# An antibody Fv against a pyridoxamine 5'-phosphate oxidase domain

This site sets hydrophobic side chains among charges of both signs, so a binder has to cover oily surface without stranding the polar groups beside it. The target is a pyridoxamine 5'-phosphate oxidase N-terminal domain-containing protein from Nitrososphaerota.

Target sequence: MVQIKEDIIRLIIKQEHVVLVGSVSADGIPNISPRYVLGILENEKLLFADAFENKTFHNINAWPKVTAAVFDRDTQGGYQLKGDAEGQSDPKLISQAETRLKEFGIYEKPKKVWTLVVKEIFSLEPSAKSRYPFSPYYR

Starting Fv: VH: QVQLVQSGAEVKKPGASVKVSCKASGYTSKLRGANWVRQAPGQGLEWMGDIDVEDGDTQYDKKFQGRVTMTRDTSISTAYMELSRLRSDDTAVYYCARIFRTRGRPHKMEVWGQGTTVTVSS VL: DIQMTQSPSFLSASVGDRVTITCRASQGFYLYLAWYQQKPEKAPKRLIYAIFKLDSGVPSRFSGSGSGTEFTLTISSLQPEDFATYYCQQILDDPYTFGQGTKLEIK

Folding the sequences together gives this model.
Amino acid sequence: MVQIKEDIIRLIIKQEHVVLVGSVSADGIPNISPRYVLGILENEKLLFADAFENKTFHNINAWPKVTAAVFDRDTQGGYQLKGDAEGQSDPKLISQAETRLKEFGIYEKPKKVWTLVVKEIFSLEPSAKSRYPFSPYYR
Amino acid sequence: QVQLVQSGAEVKKPGASVKVSCKASGYTSKLRGANWVRQAPGQGLEWMGDIDVEDGDTQYDKKFQGRVTMTRDTSISTAYMELSRLRSDDTAVYYCARIFRTRGRPHKMEVWGQGTTVTVSS
Amino acid sequence: DIQMTQSPSFLSASVGDRVTITCRASQGFYLYLAWYQQKPEKAPKRLIYAIFKLDSGVPSRFSGSGSGTEFTLTISSLQPEDFATYYCQQILDDPYTFGQGTKLEIK
Repeated sequence: MVQIKEDIIRLIIKQEHVVLVGSVSADGIPNISPRYVLGILENEKLLFADAFENKTFHNINAWPKVTAAVFDRDTQGGYQLKGDAEGQSDPKLISQAETRLKEFGIYEKPKKVWTLVVKEIFSLEPSAKSRYPFSPYYR
Repeated sequence: QVQLVQSGAEVKKPGASVKVSCKASGYTSKLRGANWVRQAPGQGLEWMGDIDVEDGDTQYDKKFQGRVTMTRDTSISTAYMELSRLRSDDTAVYYCARIFRTRGRPHKMEVWGQGTTVTVSS
Repeated sequence: DIQMTQSPSFLSASVGDRVTITCRASQGFYLYLAWYQQKPEKAPKRLIYAIFKLDSGVPSRFSGSGSGTEFTLTISSLQPEDFATYYCQQILDDPYTFGQGTKLEIK
């Protein structure tokens, strides 16, 4: 399991708990939508939720591969966390997610609570800050 | 500037109830939940519970479950905490703490009331 | 319930010193952790929220760090006004428990 280290957590918090979640439809059409990070579990998983049966909801149900990206305009760098989204049915986690959503002013009950089980982490640092293309995911 | 003003000190006998108020003044339309925290003399802070001001939803520490009721009146920007069947070990300063938030930025600013001393003695 | 254990319970230090206060959670889970300062006869004041973020008006000599079960508050150069009692609080899971406190006194 890949660890979500302190510097990544600091950046998520700096970006007011918002990540961009990328998903892919059964037809191969990508979708990107913002989500609040509602928790970080075991330093390995990001907790997030869908309030509606939106494109992200349907894409994940069809194909659970997702990415979460966070970018820092000040440093022109960031991270991409890739892995599998898993639906959560634990009443404790669902209740925690609902409480956190209310803290962001979202009172709709979530249609689904997800964890992104992180498998890979990539730096998004621009190659212009390096004389060598060390980030295979800067693009 | 937001200010929280709590009701005055109270002296109660065992078995009585106390109701502490916490009124927000100033820029109050963005205040969300109210947390209640108490501190017995010479002791640390103890979270009692909270109430979401918008929907009235409450969470209580189990040690107060059945004895505590937290309510609010949004028309006057006031939160209330009522503790019943008082015991001498309920002697404490009772604080309210409320969160001023900007949309999408919870916990941005936290404001505390001055505290309300409740003394329970025979 | 998540228990929060602070160490040390009591700390004696001089103006200018660097001090570190540690808070340990009984369960390996984090994101919603805050640090408070309380002076005698005063309400607590939040210094740090979300593990790392300074509250408005808090001097930059205060910092938070940690992940998992272990979190720290650091004061890089103590000032006279920093002598107080410090508490951590977890805001992940109800009851939102505080640590027992660390009293920081002048040596």

Every structure and every verdict on binding here comes from prediction, with nothing measured. Each trial mutates the reference, meaning the best design so far. Numbering is sequential along each chain; binder residues are marked heavy-chain or light-chain, and unmarked residues are the target's.

## CDR-H2 and CDR-L1

Trial 1 changes heavy-chain Asp55 to Phe and light-chain Gly28 to Ser. The aspartate pairs with target Lys102 and rests on Tyr107, while the glycine grazes Glu42. The predicted effect is strongly unfavorable for binding. The variant cannot be placed with confidence, so the lost salt bridge is only a plausible cause.

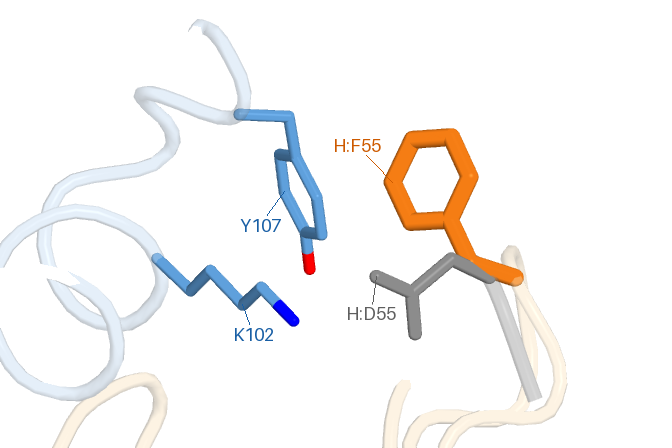
Heavy-chain Asp55 to Phe, laid onto the reference pose near Lys102 and Tyr107, with the old side chain gray, the new one orange and target residues blue. Here and below, any dashes link polar atoms that lie close in one sampled model; a bond that most other predictions lack is treated as absent in the text.

Trial 2 changes light-chain Tyr30, which only brushes Ile40, to Ser. Modelled recognition is better, and this becomes the reference. The serine sits against Ile40 and light-chain Ser67 gains a hydrogen bond to Asn43, although CDR-H3 loses contacts with Glu103. A small side chain probably lets CDR-L1 settle closer to the target's strand.

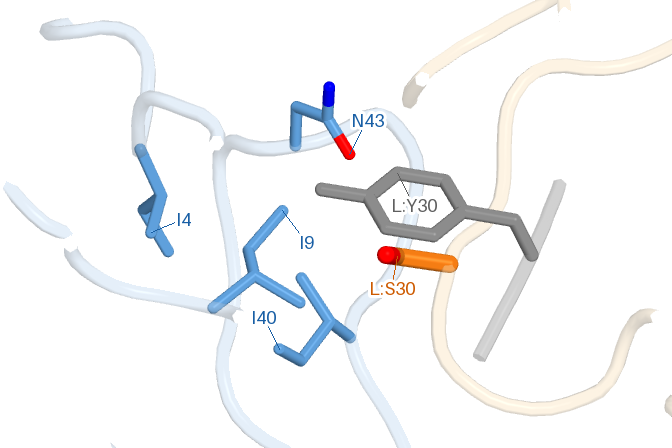
Light-chain Tyr30 to Ser, with Ile9, Ile40 and Asn43.

## The CDR3 loops and the helix carrying Glu103

Trial 3 changes heavy-chain Arg105 to Tyr and heavy-chain Pro106 to Thr; the originals lie against Glu16 and His17, respectively. Predicted affinity roughly matches the reference, which stays. The tyrosine finds Phe104 and the threonine takes over Glu16, apparently an even trade.

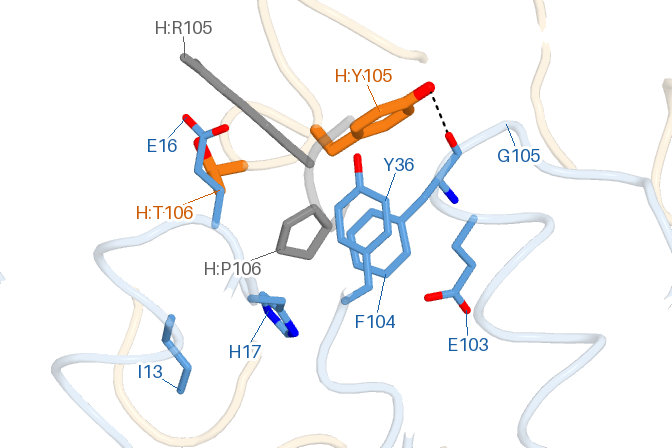
Heavy-chain Arg105 to Tyr and heavy-chain Pro106 to Thr, near Glu16, His17 and Phe104.

Trial 4 changes heavy-chain Gly33 to Phe and light-chain Asp94 to Arg, at positions with no consistent target contact. Per the model, the pair probably enhances recognition, and both are kept. The ring covers Thr99, Lys102 and Glu103, while the arginine hydrogen-bonds to Thr99 and, through its backbone, to Lys92. Heavy-chain Asp52 also leaves Tyr107 for a salt bridge with Lys102. Either mutation could explain the gain, since both bring an idle position onto the helix.

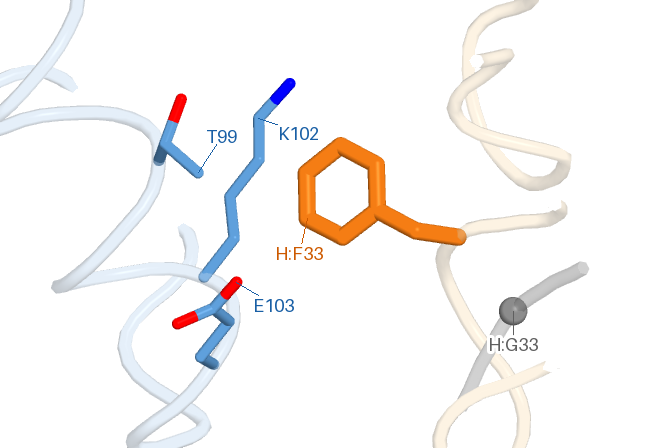
Heavy-chain Gly33 to Phe, beside Thr99, Lys102 and Glu103.

Trial 5 changes heavy-chain Arg101, hydrogen-bonded to Tyr107, to Thr, and light-chain Arg94, bonded to Lys92 and Thr99, to Phe. The variant is predicted to rank below the reference as a binder and is set aside. The threonine hardly reaches the target, the new phenylalanine finds no steady partner, and heavy-chain Phe33 slips off Thr99. Unreplaced hydrogen bonds at either position may be the cost.

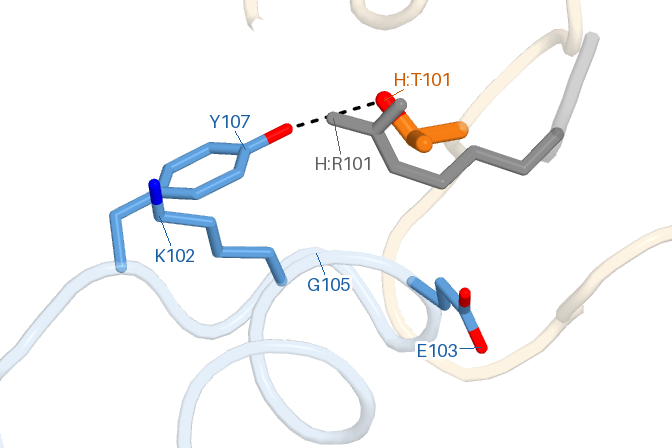
Heavy-chain Arg101 to Thr, near Lys102, Glu103 and Tyr107.

Trial 6 changes heavy-chain His107 to Pro and light-chain Leu92 to Phe. The histidine hydrogen-bonds to Arg100 and Glu103, and the leucine's backbone to Arg100. Computed affinity improves, and both carry forward. Those bonds go, but the proline stays against Glu103, the phenylalanine meets Leu41 and Gln96, and the backbone of heavy-chain Gly104 bonds to Tyr36. Added nonpolar contact, a stiffer CDR-H3, or both could be responsible.

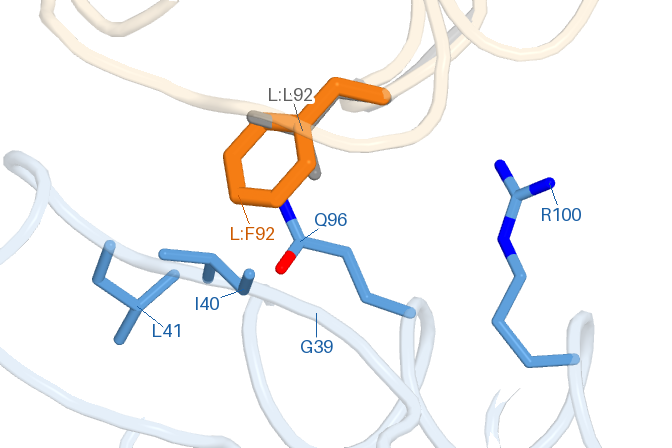
Light-chain Leu92 to Phe, with Leu41, Gln96 and Arg100.

## CDR-L2 and the N-terminal helix

Trial 7 changes heavy-chain Arg101 to Val, light-chain Phe52 to Tyr and light-chain Asp93 to Ser. The arginine bonds to Tyr107, the phenylalanine spans Glu6, Ile9, Arg10 and Ile13, and the aspartate engages Lys92 and Gln96. The predicted effect is favorable for binding, and all three enter the reference. Valine leans on Glu103, tyrosine keeps the same footprint, and serine largely lets go as light-chain Asp1 takes up the salt bridge to Lys92. The contacts do not single out a cause.

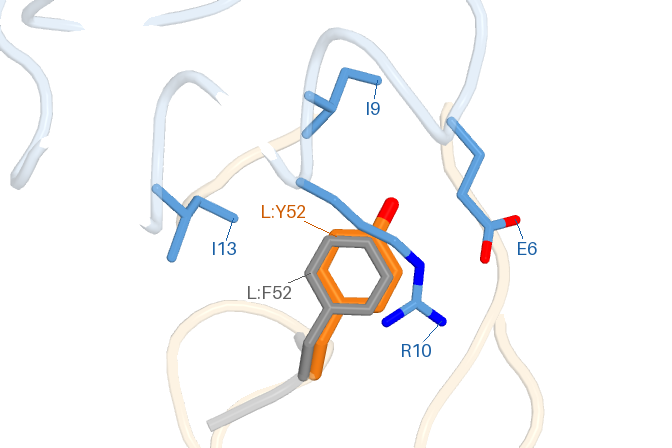
Light-chain Phe52 to Tyr, facing Glu6, Ile9, Arg10 and Ile13.

Trial 8 changes light-chain Tyr52, on that helix, to Ile, and light-chain Arg94, bonded to Lys92, Gln96 and Thr99, to Phe. Modelled recognition is poorer, so the reference stands. Isoleucine reaches only Arg10 and Ile13, and phenylalanine retains just the backbone bond to Lys92. Thinner contact with either helix could account for the decline.

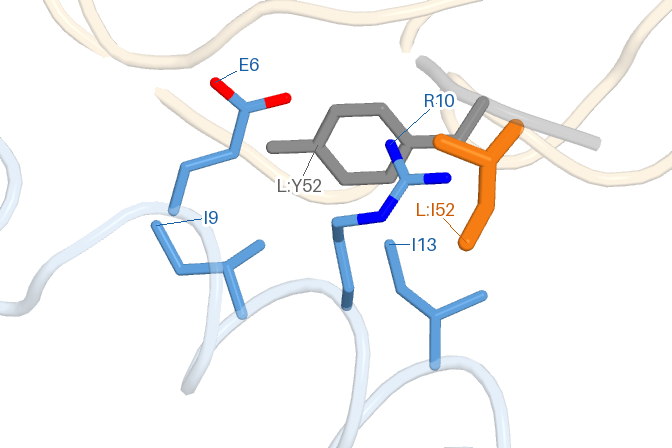
Light-chain Tyr52 to Ile, facing Glu6, Ile9, Arg10 and Ile13.

## Around Lys102, Glu42 and Glu16

Trial 9 changes heavy-chain Phe33 to Arg, heavy-chain Asp55 to Leu and light-chain Gly28 to Asn. The ring covers Thr99, Lys102 and Glu103, the aspartate pairs with Lys102, and the glycine shares a main-chain hydrogen bond with Glu42. Predicted affinity falls far below the reference, and none is kept. The asparagine contacts Glu42 and bonds to the Asn43 backbone, but Lys102 now has a positive neighbour and has lost an acidic partner. That looks electrostatically costly, though losing the glycine may also matter.

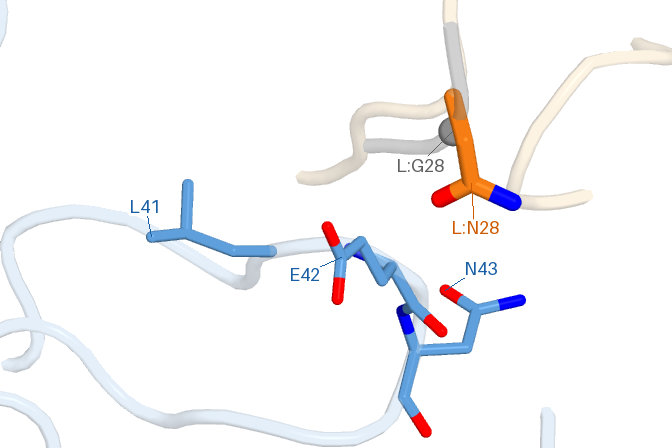
Light-chain Gly28 to Asn, beside Leu41, Glu42 and Asn43.

Trial 10 changes heavy-chain Arg105, salt-bridged to Glu16, to Glu. The variant is predicted to rank alongside the reference as a binder and is not adopted. The glutamate merely skims Glu103 and Phe104. Tolerance of a charge reversal suggests that this salt bridge contributes little, as often happens when water competes for the charges.

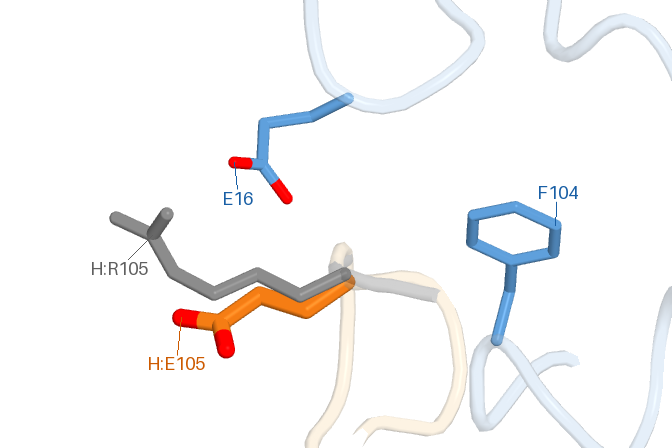
Heavy-chain Arg105 to Glu, with Glu16 and Phe104.

Trial 11 changes heavy-chain Val101, which rests on Glu103, to Leu. Computed affinity shows no real departure from the reference, so valine stays. Leucine touches the same glutamate while heavy-chain Phe33 loses it, so the extra carbon seems to add nothing overall.

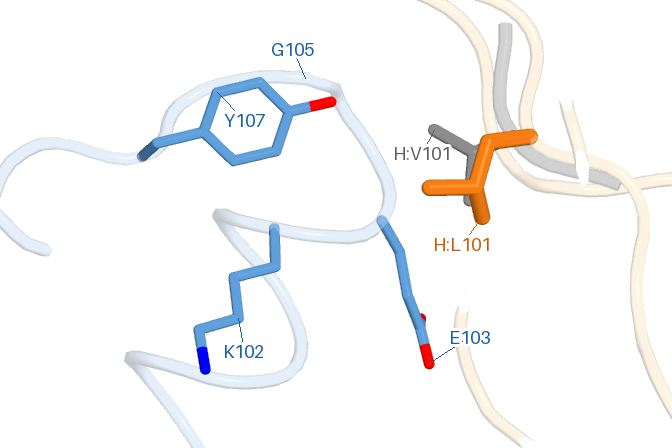
Heavy-chain Val101 to Leu, near Lys102, Glu103 and Tyr107.

## The light chain over Ile9, Ile13 and Ile40

Trial 12 changes light-chain Tyr52, on the N-terminal helix, to Phe, and light-chain Ser93, faintly touching Lys92 and Gln96, to Met. Per the model, this probably leaves recognition intact, and the reference is unchanged. Phenylalanine covers the same residues, suggesting that the hydroxyl is dispensable. Methionine lies along Lys92, Leu93 and Gln96 of the target without evident benefit.

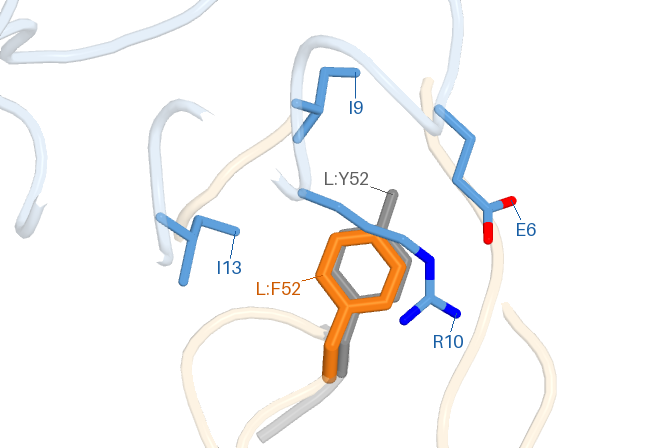
Light-chain Tyr52 to Phe, facing Glu6, Ile9, Arg10 and Ile13.

Trial 13 changes light-chain Ser30 to Ile. The serine nestles against Ile9 and Ile40, bonds to Asn43 and shares a main-chain hydrogen bond with Ile40. The predicted effect is strongly unfavorable for binding, and serine stays. Isoleucine scarcely reaches Ile40, and light-chain Ser67 loses Asn43. As with tyrosine here, bulk probably holds the loop off the strand, however hydrophobic the surroundings.

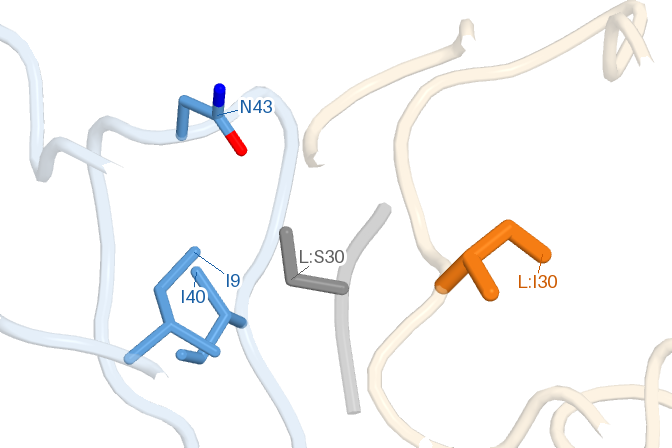
Light-chain Ser30 to Ile, with Ile9, Ile40 and Asn43.

Trial 14 changes heavy-chain Gly104 to Ser, light-chain Gly28 to Leu and light-chain Tyr52 to His. The first glycine's backbone bonds to Tyr36 and Phe104, the second's bonds to Glu42, and the tyrosine spans the N-terminal helix. Modelled recognition is much poorer, and the reference holds. Neither glycine's replacement keeps those bonds, and histidine touches only Arg10 and Ile13. The loops may need glycine's conformational freedom, but the three effects cannot be separated.

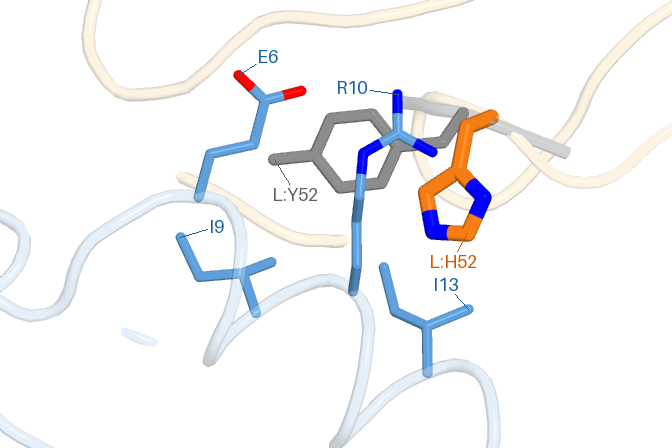
Light-chain Tyr52 to His, facing Glu6, Ile9, Arg10 and Ile13.

Trial 15 changes heavy-chain Arg32 to Phe, heavy-chain Asp52 to Gln and light-chain Tyr52 to Asp. The arginine bonds to Tyr107, the aspartate pairs with Lys102, and the tyrosine lies along the N-terminal helix. The variant is predicted to rank below the reference as a binder and is dropped. Phenylalanine makes no lasting contact, glutamine turns to Tyr107, and the new aspartate only grazes Arg10 and Ile13. The lost salt bridge and the uncovered isoleucines are both plausible causes.

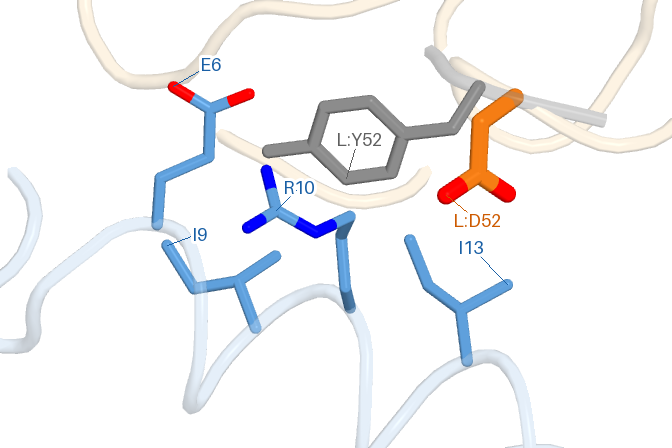
Light-chain Tyr52 to Asp, facing Glu6, Ile9, Arg10 and Ile13.

## The whole interface

The best of the series is the trial 7 design, which has a confidently modelled interface and ranks far above the start in predicted binding. It differs from the start by heavy-chain Phe33, Val101 and Pro107, and light-chain Ser30, Tyr52, Phe92, Ser93 and Arg94.

Final Fv: VH: QVQLVQSGAEVKKPGASVKVSCKASGYTSKLRFANWVRQAPGQGLEWMGDIDVEDGDTQYDKKFQGRVTMTRDTSISTAYMELSRLRSDDTAVYYCARIFVTRGRPPKMEVWGQGTTVTVSS VL: DIQMTQSPSFLSASVGDRVTITCRASQGFSLYLAWYQQKPEKAPKRLIYAIYKLDSGVPSRFSGSGSGTEFTLTISSLQPEDFATYYCQQIFSRPYTFGQGTKLEIK

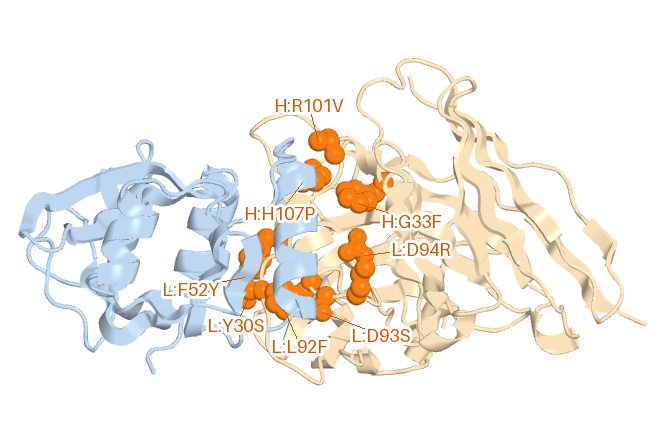
The final complex, with the target pale blue, the binder pale orange and side chains that differ from the start as orange spheres.

The predictions most clearly favor a small residue, serine, at light-chain position 30 against Ile40, the one preference isolated by single mutations. From combined mutations, they favor Phe or Tyr at light-chain 52 across Ile9 and Ile13, and Phe at light-chain 92 beside Leu41. On the helix running from Lys92 to Phe104, they favor Phe at heavy-chain 33, Pro at heavy-chain 107, a hydrogen-bonding Arg at light-chain 94, and acids at heavy-chain 52 and 55 facing Lys102. Heavy-chain 101 accepts Val or Leu, while heavy-chain 105 and light-chain 93 appear tolerant.

The predictions argue against bulk at light-chain 30 and, less directly, against smaller side chains at light-chain 52, added positive charge beside Lys102, and replacing the glycines at light-chain 28 and heavy-chain 104, whose backbones bond directly to the target.